# Substitutions in a nanobody against a Desulfobacteraceae cytotoxin

The starting design is a 123-residue nanobody whose three CDR loops lie across a strand and neighbouring helices of its target, a cytotoxin from unclassified Desulfobacteraceae.

Target sequence: MEIKWSRSFEKSLLKFDKNFRDKVRKKLNLFLENKRHPSLRYKKVQAFRHENPPVCEISVDMGIRITLQEFDDHVYLRNIGGHDILP

Starting design: QVQLQESGGGLVQAGGSLRLSCAASGQTSSTITMGWFRQAPGKEREFVALIGWSTGFTYYADSVQGRFTISRDNAETTVYLQMNSLKPEDTAVYYCAASRFPALDEPDYVDYWGQGTQVTVSS

The two are predicted to dock like this:
């Protein structure tokens, strides 16, 4: 399973310090292994309920989340941030 | 696997310019981050610049911002580093780097390294 990402995700990720980016890497690896792991708090984002494939989110830490879409052959990372990345 | 081959290093006077190239071959997926690190004698490898292959997003270390420009040639799977206004403190071995993680600004995020090319800036 490959990971792909938006320009917005890439730009936003670089604004965090290294310790937080390490947490992001660990959470993404955990997601690929077991997306239902309780610490991820994996759920559908209601505000994007009409998107195809569905937009979901996972929790990183400190109120920061990643929004993503799952395709047959890859996961697409849309955005990372707090409440401001949700409508 | 991805293989990286640098070229374009050499000796240049302070204030001069050089252009480094990095050719990528092998299984270069549609989304990787590529970039450059450098290592001066007795120092740790330090980040220089990155480019998102598919996104075109660029990011630079403060020490090179405004003097160096990273770019890509999608047709040739090649990344370039244009280095202008070179200073003696830019003297280092320059390494091409690639990662399957969006950030490439730390050495431990790097999945693939080139062998390095020497850049020497004389005063």
């Amino acid at each position: 399973m490959e990971i792909k990402w938006s320009r917005s995700f890439e730009k936003s990720l670089l604004k965090f310090d290294k310790n937080f980016r390490d947490k992001v890497r660990k959470k993404l690896n955990l997601f690929l292994e077991n997306k239902r792991h309780p610490s991820l708090r994996y759920k559908k984002v209601q505000a994007f309920r009409h998107e195809n494939p569905p937009v979901c989110e996972i929790s990183v830490d400190m109120g920061i989340r990643i929004t993503l879409q799952e395709f047959d052959d890859h996961v697409y990372l849309r955005n990372i941030g707090g409440h401001d990345i949700l409508p | 696997q991805v293989q990286l081959q640098e070229s374009g290093g050499g000796l240049v006077q302070a204030g001069g310019s050089l252009r480094l190239s990095c050719a990528a071959s092998g299984q270069t997926s549609s989304t990787i981050t590529m970039g450059w690190f450098r290592q001066a004698p007795g120092k740790e490898r330090e980040f220089v610049a990155l480019i998102g292959w598919s996104t075109g997003f660029t990011y630079y270390a403060d020490s090179v911002q405004g003097r160096f420009t990273i770019s890509r040639d999608n047709a040739e799977t090649t990344v370039y580093l244009q280095m202008n206004s070179l200073k003696p403190e830019d003297t280092a071995v320059y390494y091409c780097a690639a990662s399957r993680f969006p950030a490439l600004d730390e050495p431990d995020y790097v999945d693939y390294w080139g062998q390095g090319t020497q850049v020497t800036v004389s005063s």

Numbering is sequential along each chain, with no antibody scheme. CDR1 meets the strand at target E2, K4 and W5, while CDR2 covers the helix from target R7 to L14. CDR3 rests on hydrophobic target W5, F9 and L13 and reaches charged target K18, R21, D22 and R25. All structures and binding outcomes here are computed estimates, and none has been measured.

## P102->D and D105->E

Binder P102 nestles against target W5, F9, E10 and L13, and binder D105 forms a salt bridge with target R21. Is the variant with P102->D and D105->E predicted to bind more strongly?

No, it appears to bind far more weakly, and it cannot be placed reliably. A carboxylate in that mostly hydrophobic patch is a plausible cause, though neither substitution is tested alone.

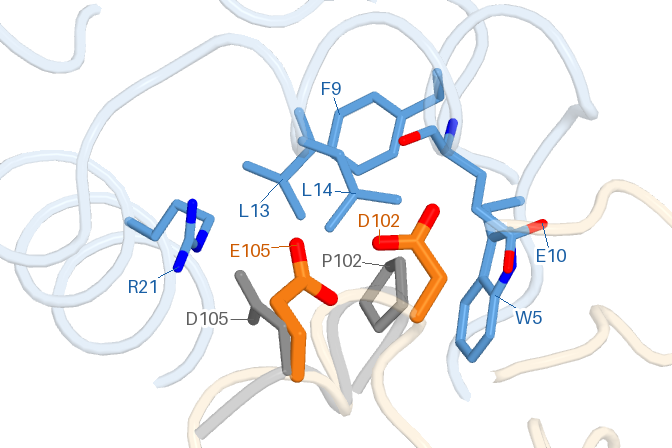
P102->D and D105->E laid onto the earlier pose near target W5, F9, L13 and R21, with old side chains gray, new ones orange and target residues blue. The close-ups each come from a single predicted structure, whose polar contacts are dashed; some don't hold up in repeat predictions, and the text doesn't count them.

## F101->P, D105->E and Y109->S

Binder F101 touches target L13 and R25, binder D105 pairs with target R21, and binder Y109 spans target K18, R21, D22 and R25. With F101->P, D105->E and Y109->S, does the nanobody hold on as well as before?

No, its predicted hold is much poorer, and no trustworthy pose emerges. Losing two aromatic rings may strip CDR3 of important packing.

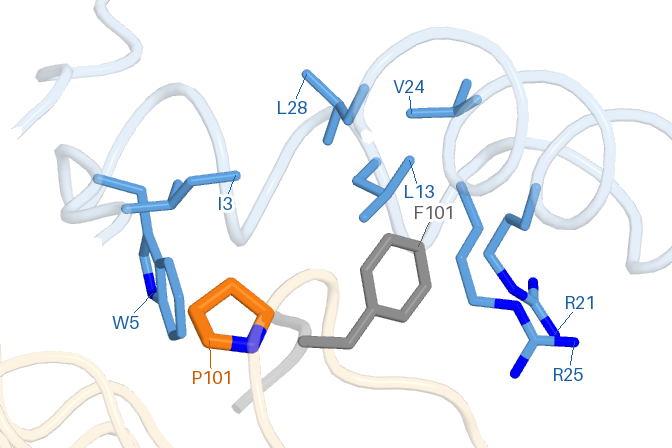
F101->P laid onto the earlier pose beside target L13 and R25.

## L50->V

Binder L50 only grazes target L14. What does L50->V do to binding?

It weakens predicted binding. The valine makes no lasting contact, and despite gains elsewhere, binder F57 loses target R7 and E10. The leucine may help by supporting neighbouring side chains.

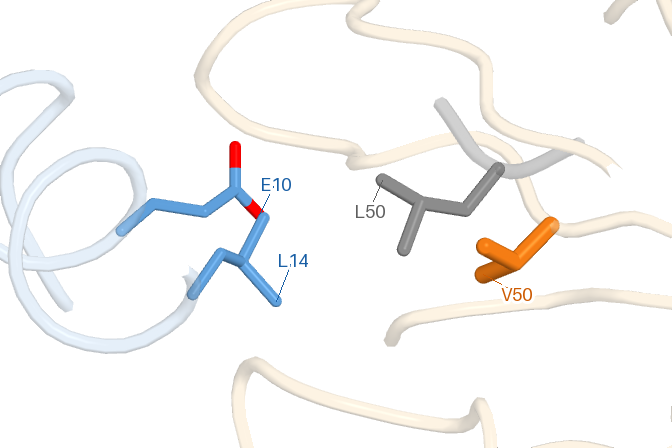
L50->V near target E10 and L14.

## L50->N and D105->S

L50->N alters the same leucine near target L14, and D105->S replaces the acid paired with target R21. Is this variant an improvement over the running best?

No, it is a predicted step backward. Binder N50 brushes target E10, and binder S105 hydrogen-bonds to target R21. The missing leucine, the missing charge or both could be responsible.

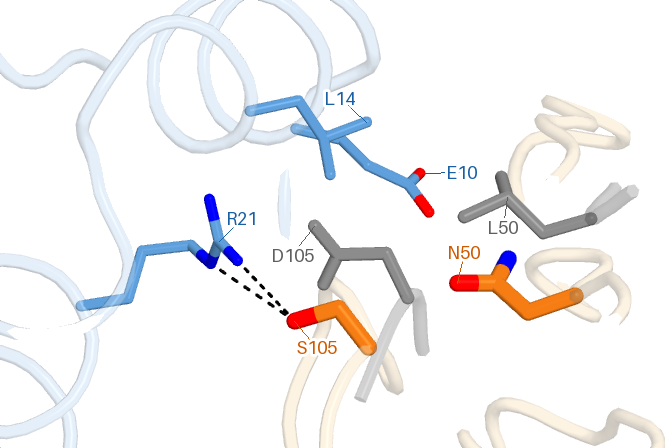
L50->N and D105->S with target E10, L14 and R21.

## L50->Y, G52->Y and R100->W

Binder L50, G52 and R100 lightly touch target L14, E10 and W5, respectively. Would L50->Y, G52->Y and R100->W tighten or loosen the grip?

Loosen it greatly, by prediction. Binder Y52 meets target W5 and E10, and binder W100 reaches target I3, R25, L28 and N29, but binder T55 loses target R7 and E10. The added bulk may push CDR2 out of place.

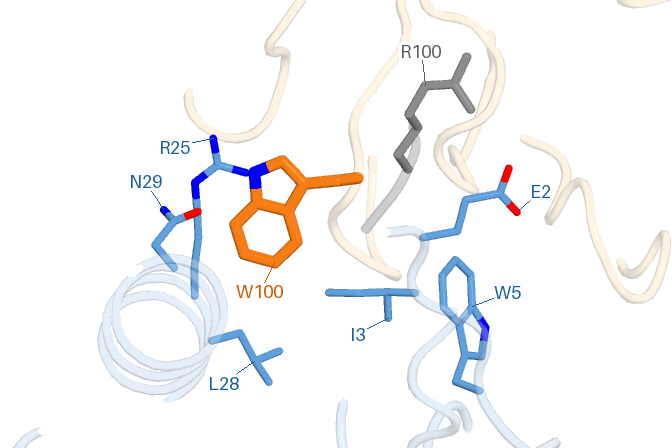
R100->W among target I3, R25, L28 and N29.

## S29->N and F101->R

Binder S29 hydrogen-bonds to target E2, and binder F101 lies against target L13 and R25. How does the variant with S29->N and F101->R fare against the running best?

It is predicted to fare about equally. The new asparagine has no stable partner, while binder R101 leans on target I3 and R25 and hydrogen-bonds to target N29. Binder position 101 apparently need not be aromatic.

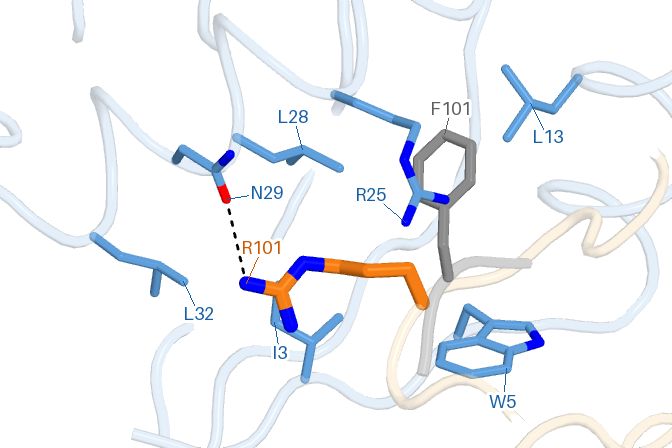
F101->R beside target I3, R25 and N29.

## G52->S and F57->M

Binder G52 just reaches target E10, while binder F57 covers target R7, E10, K11 and L14. Are G52->S and F57->M expected to give stronger binding?

No, the modelled binding is far weaker. Binder S52 gains a hydrogen bond to target E10, but binder M57 misses target R7. A flat ring may cover this helix better than a flexible chain, although the two effects are not separated.

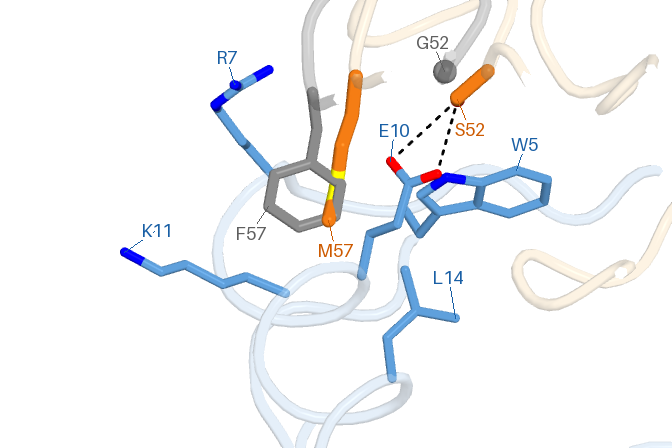
G52->S and F57->M against target R7, E10, K11 and L14.

## Y109->D

Binder Y109 lies along target R21 and R25 and hydrogen-bonds to target D22 and the backbone of target K18. Does the Y109->D variant still hold on as well?

No, it is predicted to hold on less well. The aspartate forms a salt bridge with target R25 but gives up the tyrosine's other partners, and binder D108 loses its bridge to target K18. A charge pair seems a poor exchange for the ring's broad reach.

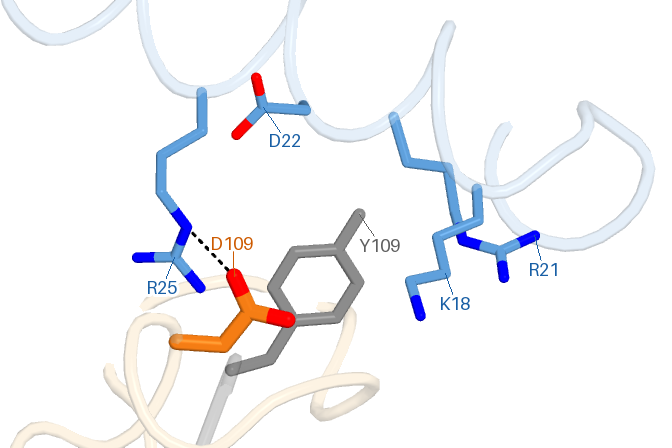
Y109->D with target K18, R21, D22 and R25.

## T33->V, T55->L and Y109->F

Binder T33 skims target W5 and E10, binder T55 hydrogen-bonds to target R7 and E10, and binder Y109 does so to target K18 and D22. What do T33->V, T55->L and Y109->F do to binding?

They sharply weaken computed binding. Binder V33 presses on target W5, binder L55 keeps only its backbone bond to target R7, and binder F109 packs without hydrogen bonding. Each substitution removes a hydroxyl, which suggests that polar contacts matter here.

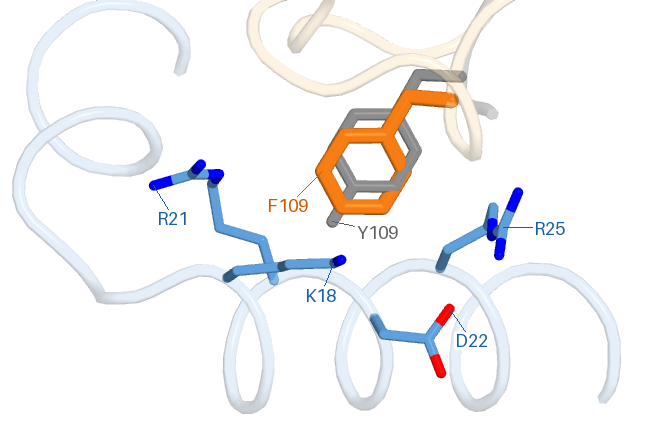
Y109->F beside target K18, R21, D22 and R25.

## F57->R, D105->E and D108->S

F57->R replaces the ring covering target R7, E10, K11 and L14, while D105->E and D108->S alter the acids paired with target R21 and K18. Does this variant improve on the running best?

No, it is predicted to be a long step backward. Binder E105 keeps the bridge to target R21, but binder R57 finds no consistent partner and binder S108 only grazes target R25. Added positive charge probably suits this basic surface poorly.

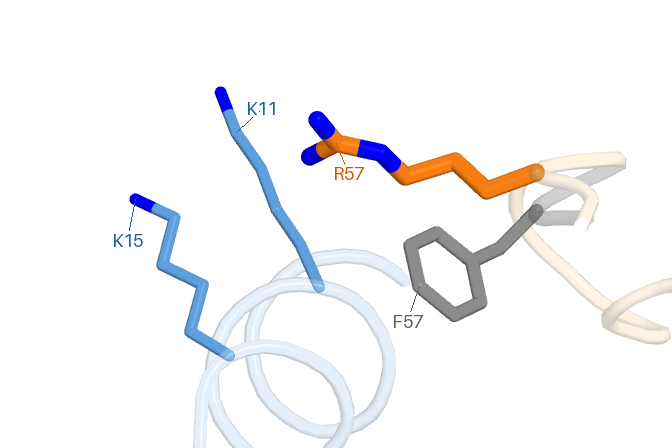
F57->R near target K11 and K15, with the old binder laid onto the new pose.

## G52->S and F101->M

Binder G52 hardly meets target E10, and binder F101 rests on target L13 and R25. Would G52->S and F101->M tighten or loosen the grip?

Tighten it, by prediction, and this variant replaces the starting design as the running best. Binder S52 touches target W5 and hydrogen-bonds to target E10, binder M101 lies against target R25 and L28, and binder A103 gains target E10, L13 and L14. Methionine may let CDR3 settle closer, though neither substitution can claim sole credit. Since G52->S is tolerated here, F57->M becomes the likelier cause of the earlier loss.

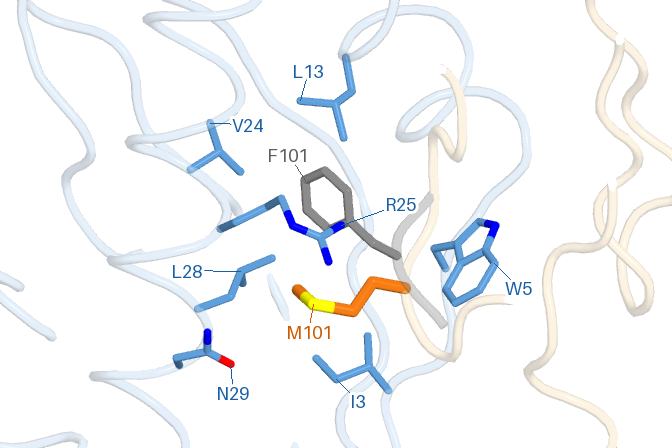
F101->M among target L13, R25 and L28.

## T31->S

In the running best, binder T31 sits against target I3 and K4. How does the T31->S variant compare?

It is predicted to fare better, and the substitution is carried forward. The serine packs against target E2 and K4 and hydrogen-bonds to target E2 and the backbone of target I3. Dropping the methyl group probably lets the hydroxyl approach the strand more easily.

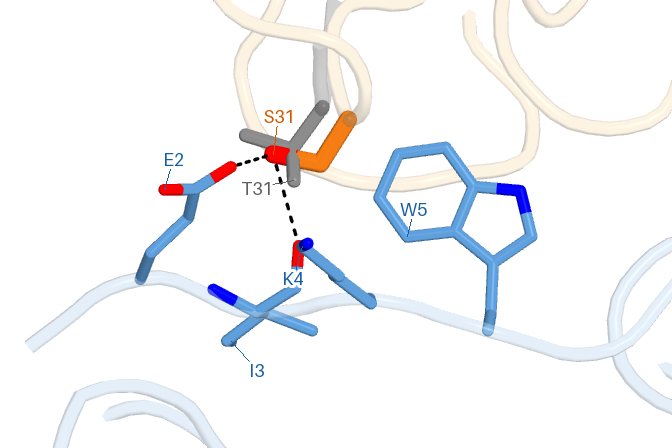
T31->S along target E2, I3, K4 and W5.

## A103->L, D105->N and E106->Y

Binder A103 touches target L13 and L14, and its backbone bonds to target E10. Binder D105 and E106 pair with target R21 and touch target L14 and K18, respectively. Are A103->L, D105->N and E106->Y predicted to strengthen binding?

No, the variant appears to bind more weakly. Binder L103 extends to target R21 but loses the backbone bond, binder N105 hydrogen-bonds to target R21, and binder Y106 rests on target K18. Leaving that arginine without an acidic partner may contribute.

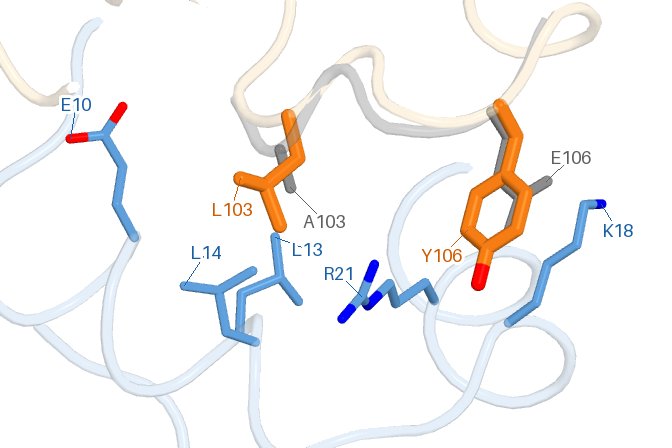
A103->L and E106->Y with target L13, L14, K18 and R21.

## A103->L and D105->N

A103->L and D105->N again replace the alanine on target L13 and L14 and the aspartate at target R21, with binder E106 left in place. Does this variant hold on as well as the running best?

Yes, about as well by prediction, so the running best stands. Binder L103 covers target L13 and L14, while binder N105 only brushes target L14 and R21. Compared with the previous variant, keeping an acid near that arginine seems to help.

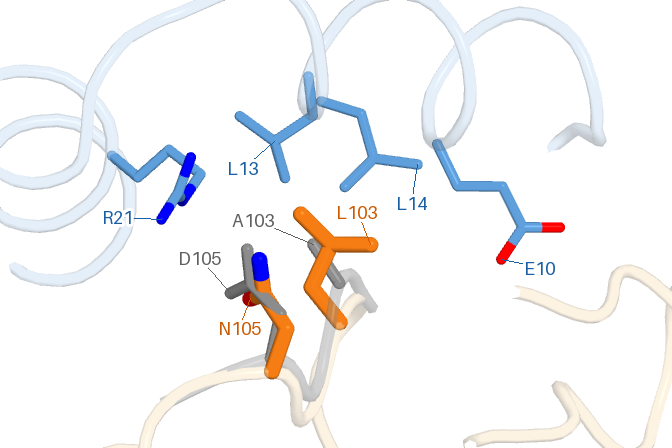
A103->L and D105->N near target E10, L13, L14 and R21.

## A103->L

Binder A103, which contacts target E10, L13 and L14, now changes alone. What does A103->L do to binding?

It weakens modelled binding. The leucine reaches target L13, L14 and R21, but the backbone bond to target E10 disappears, binder P102 leaves target E10, and binder D105 leaves target L14. The larger side chain may shift the loop, at a cost that depends on its neighbours.

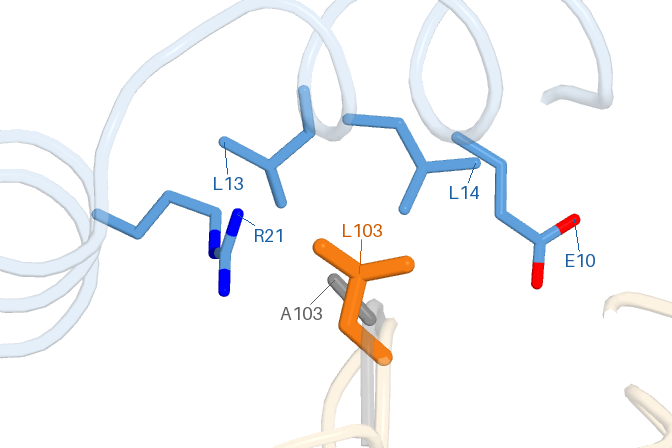
A103->L against target E10, L13, L14 and R21.

## S31->N, M101->F and Y109->W

Binder S31 bonds to target E2 and I3, binder M101 touches target R25 and L28, and binder Y109 bonds to target D22. Is the variant with S31->N, M101->F and Y109->W an improvement?

No, it is a large predicted setback. Binder N31 retains only target K4, and binder W109 lies on target R21 and R25 without hydrogen bonds. Binder F101 meets target I3, L28, N29 and L32, while binder A103 loses its contacts, so the larger rings may displace CDR3.

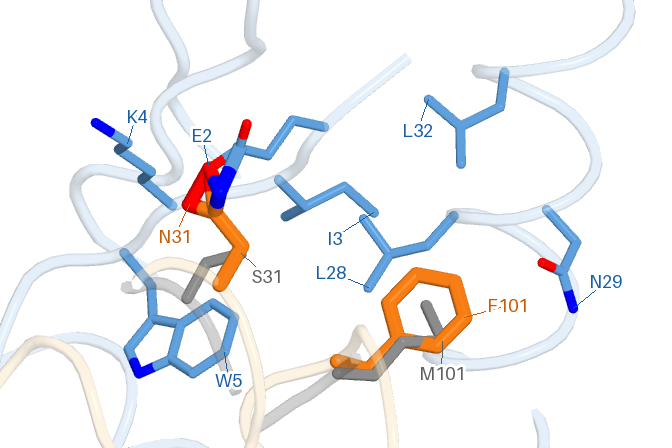
S31->N and M101->F with target I3, K4, L28, N29 and L32.

## S52->D and Y59->T

Binder S52 now hydrogen-bonds to target W5 and E10, and binder Y59 leans on target L14. Would S52->D and Y59->T tighten or loosen the grip?

They are expected to loosen it. Binder D52 keeps the bond to target W5 but brings a negative charge close to target E10, and binder T59 scarcely reaches target L14. Repulsion and lost packing are both plausible causes.

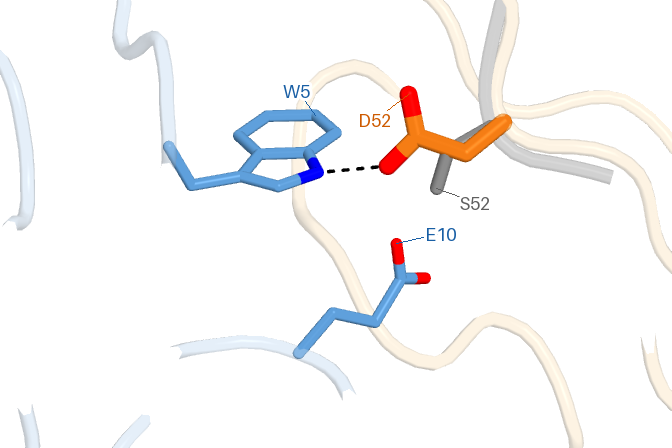
S52->D beside target W5 and E10.

## A103->L, L104->P and E106->Y

Binder A103 contacts target E10, L13 and L14, binder L104 skims target E10, and binder E106 touches target K18 and pairs with target R21. How does the variant with A103->L, L104->P and E106->Y fare?

It is predicted to fare better and becomes the running best. Binder L103 covers target L13, L14 and R21, binder Y106 rests on target K18, and binder D105 still pairs with target R21. Binder P104 has no persistent contact, so the contacts do not readily explain the gain. Proline may stiffen the loop in a shape that accommodates the leucine, but no variant isolates it.

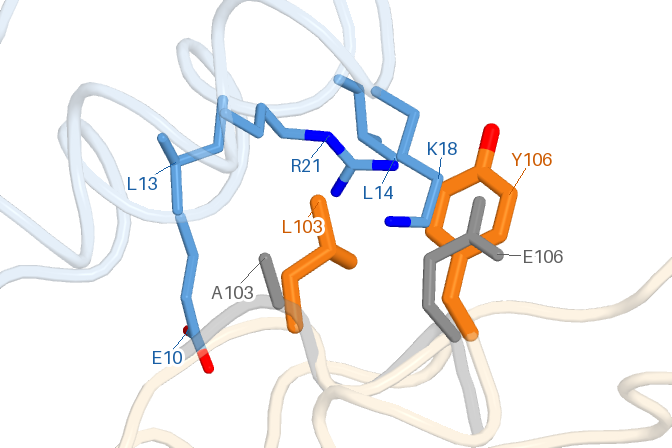
A103->L and E106->Y beside target L13, L14, K18 and R21.

## S31->N, M101->F and Y106->S

Binder S31 bonds to target E2 and I3, binder M101 now touches target I3 and R25, and binder Y106 lies on target K18. Are S31->N, M101->F and Y106->S predicted to give stronger binding?

No, binding appears weaker. Binder F101 adds target L28 and N29, but binder N31 loses target E2 and binder S106 loses target K18. Those losses may outweigh the ring's extra packing.

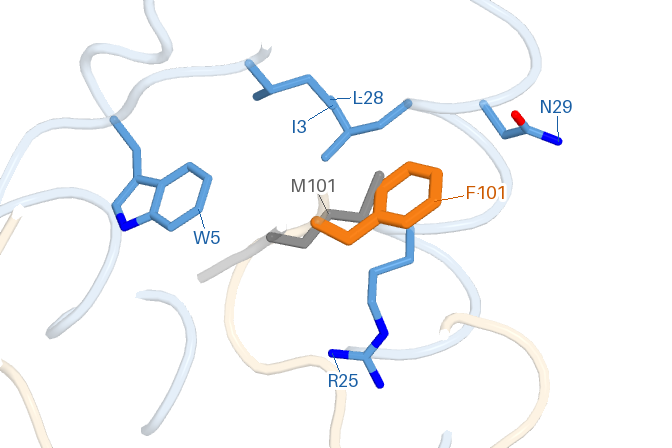
M101->F among target I3, R25, L28 and N29.

## The final design

The overall best carries T31->S, G52->S, F101->M, A103->L, L104->P and E106->Y. It is predicted to bind far better than the starting design, with a confidently modelled interface.

Final sequence: QVQLQESGGGLVQAGGSLRLSCAASGQTSSSITMGWFRQAPGKEREFVALISWSTGFTYYADSVQGRFTISRDNAETTVYLQMNSLKPEDTAVYYCAASRMPLPDYPDYVDYWGQGTQVTVSS

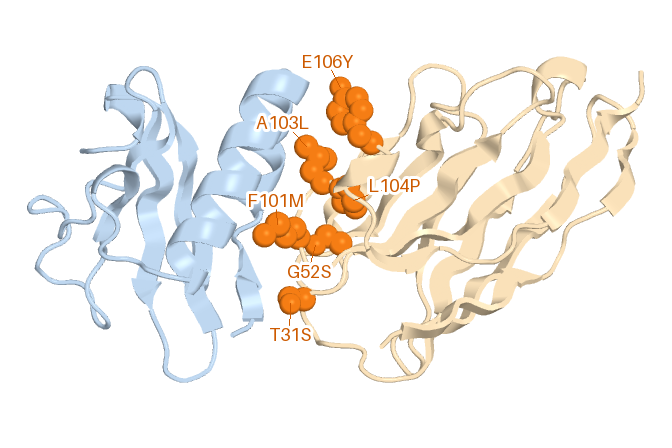
The final complex, with the target pale blue, the binder pale orange and side chains that differ from the start as orange spheres.

## What this target wants from a binder

Along the target's strand and first helix, the predictions favor small hydroxyl side chains: binder S31 at target E2 and I3, and binder S52 and T55 around target W5 and E10. Of these, only serine at binder position 31 shows its benefit in isolation. Beside them, the predictions favor hydrophobic cover, with binder F57 and Y59 over target L14, binder L50 nearby, and binder P102 on target W5, F9 and L13. A flexible methionine suits binder position 101, while binder L103 is part of a gain only alongside binder P104 and Y106.

At the charged end, the predictions favor acids at binder positions 105 and 108 for target R21 and K18, and a tyrosine at binder position 109 that both packs and hydrogen-bonds. Mostly on the evidence of combined substitutions, they disfavor charge at binder positions 52, 57 and 102, crowding CDR2 with new rings, removing bonded hydroxyls, and leaving target R21 without an acidic partner.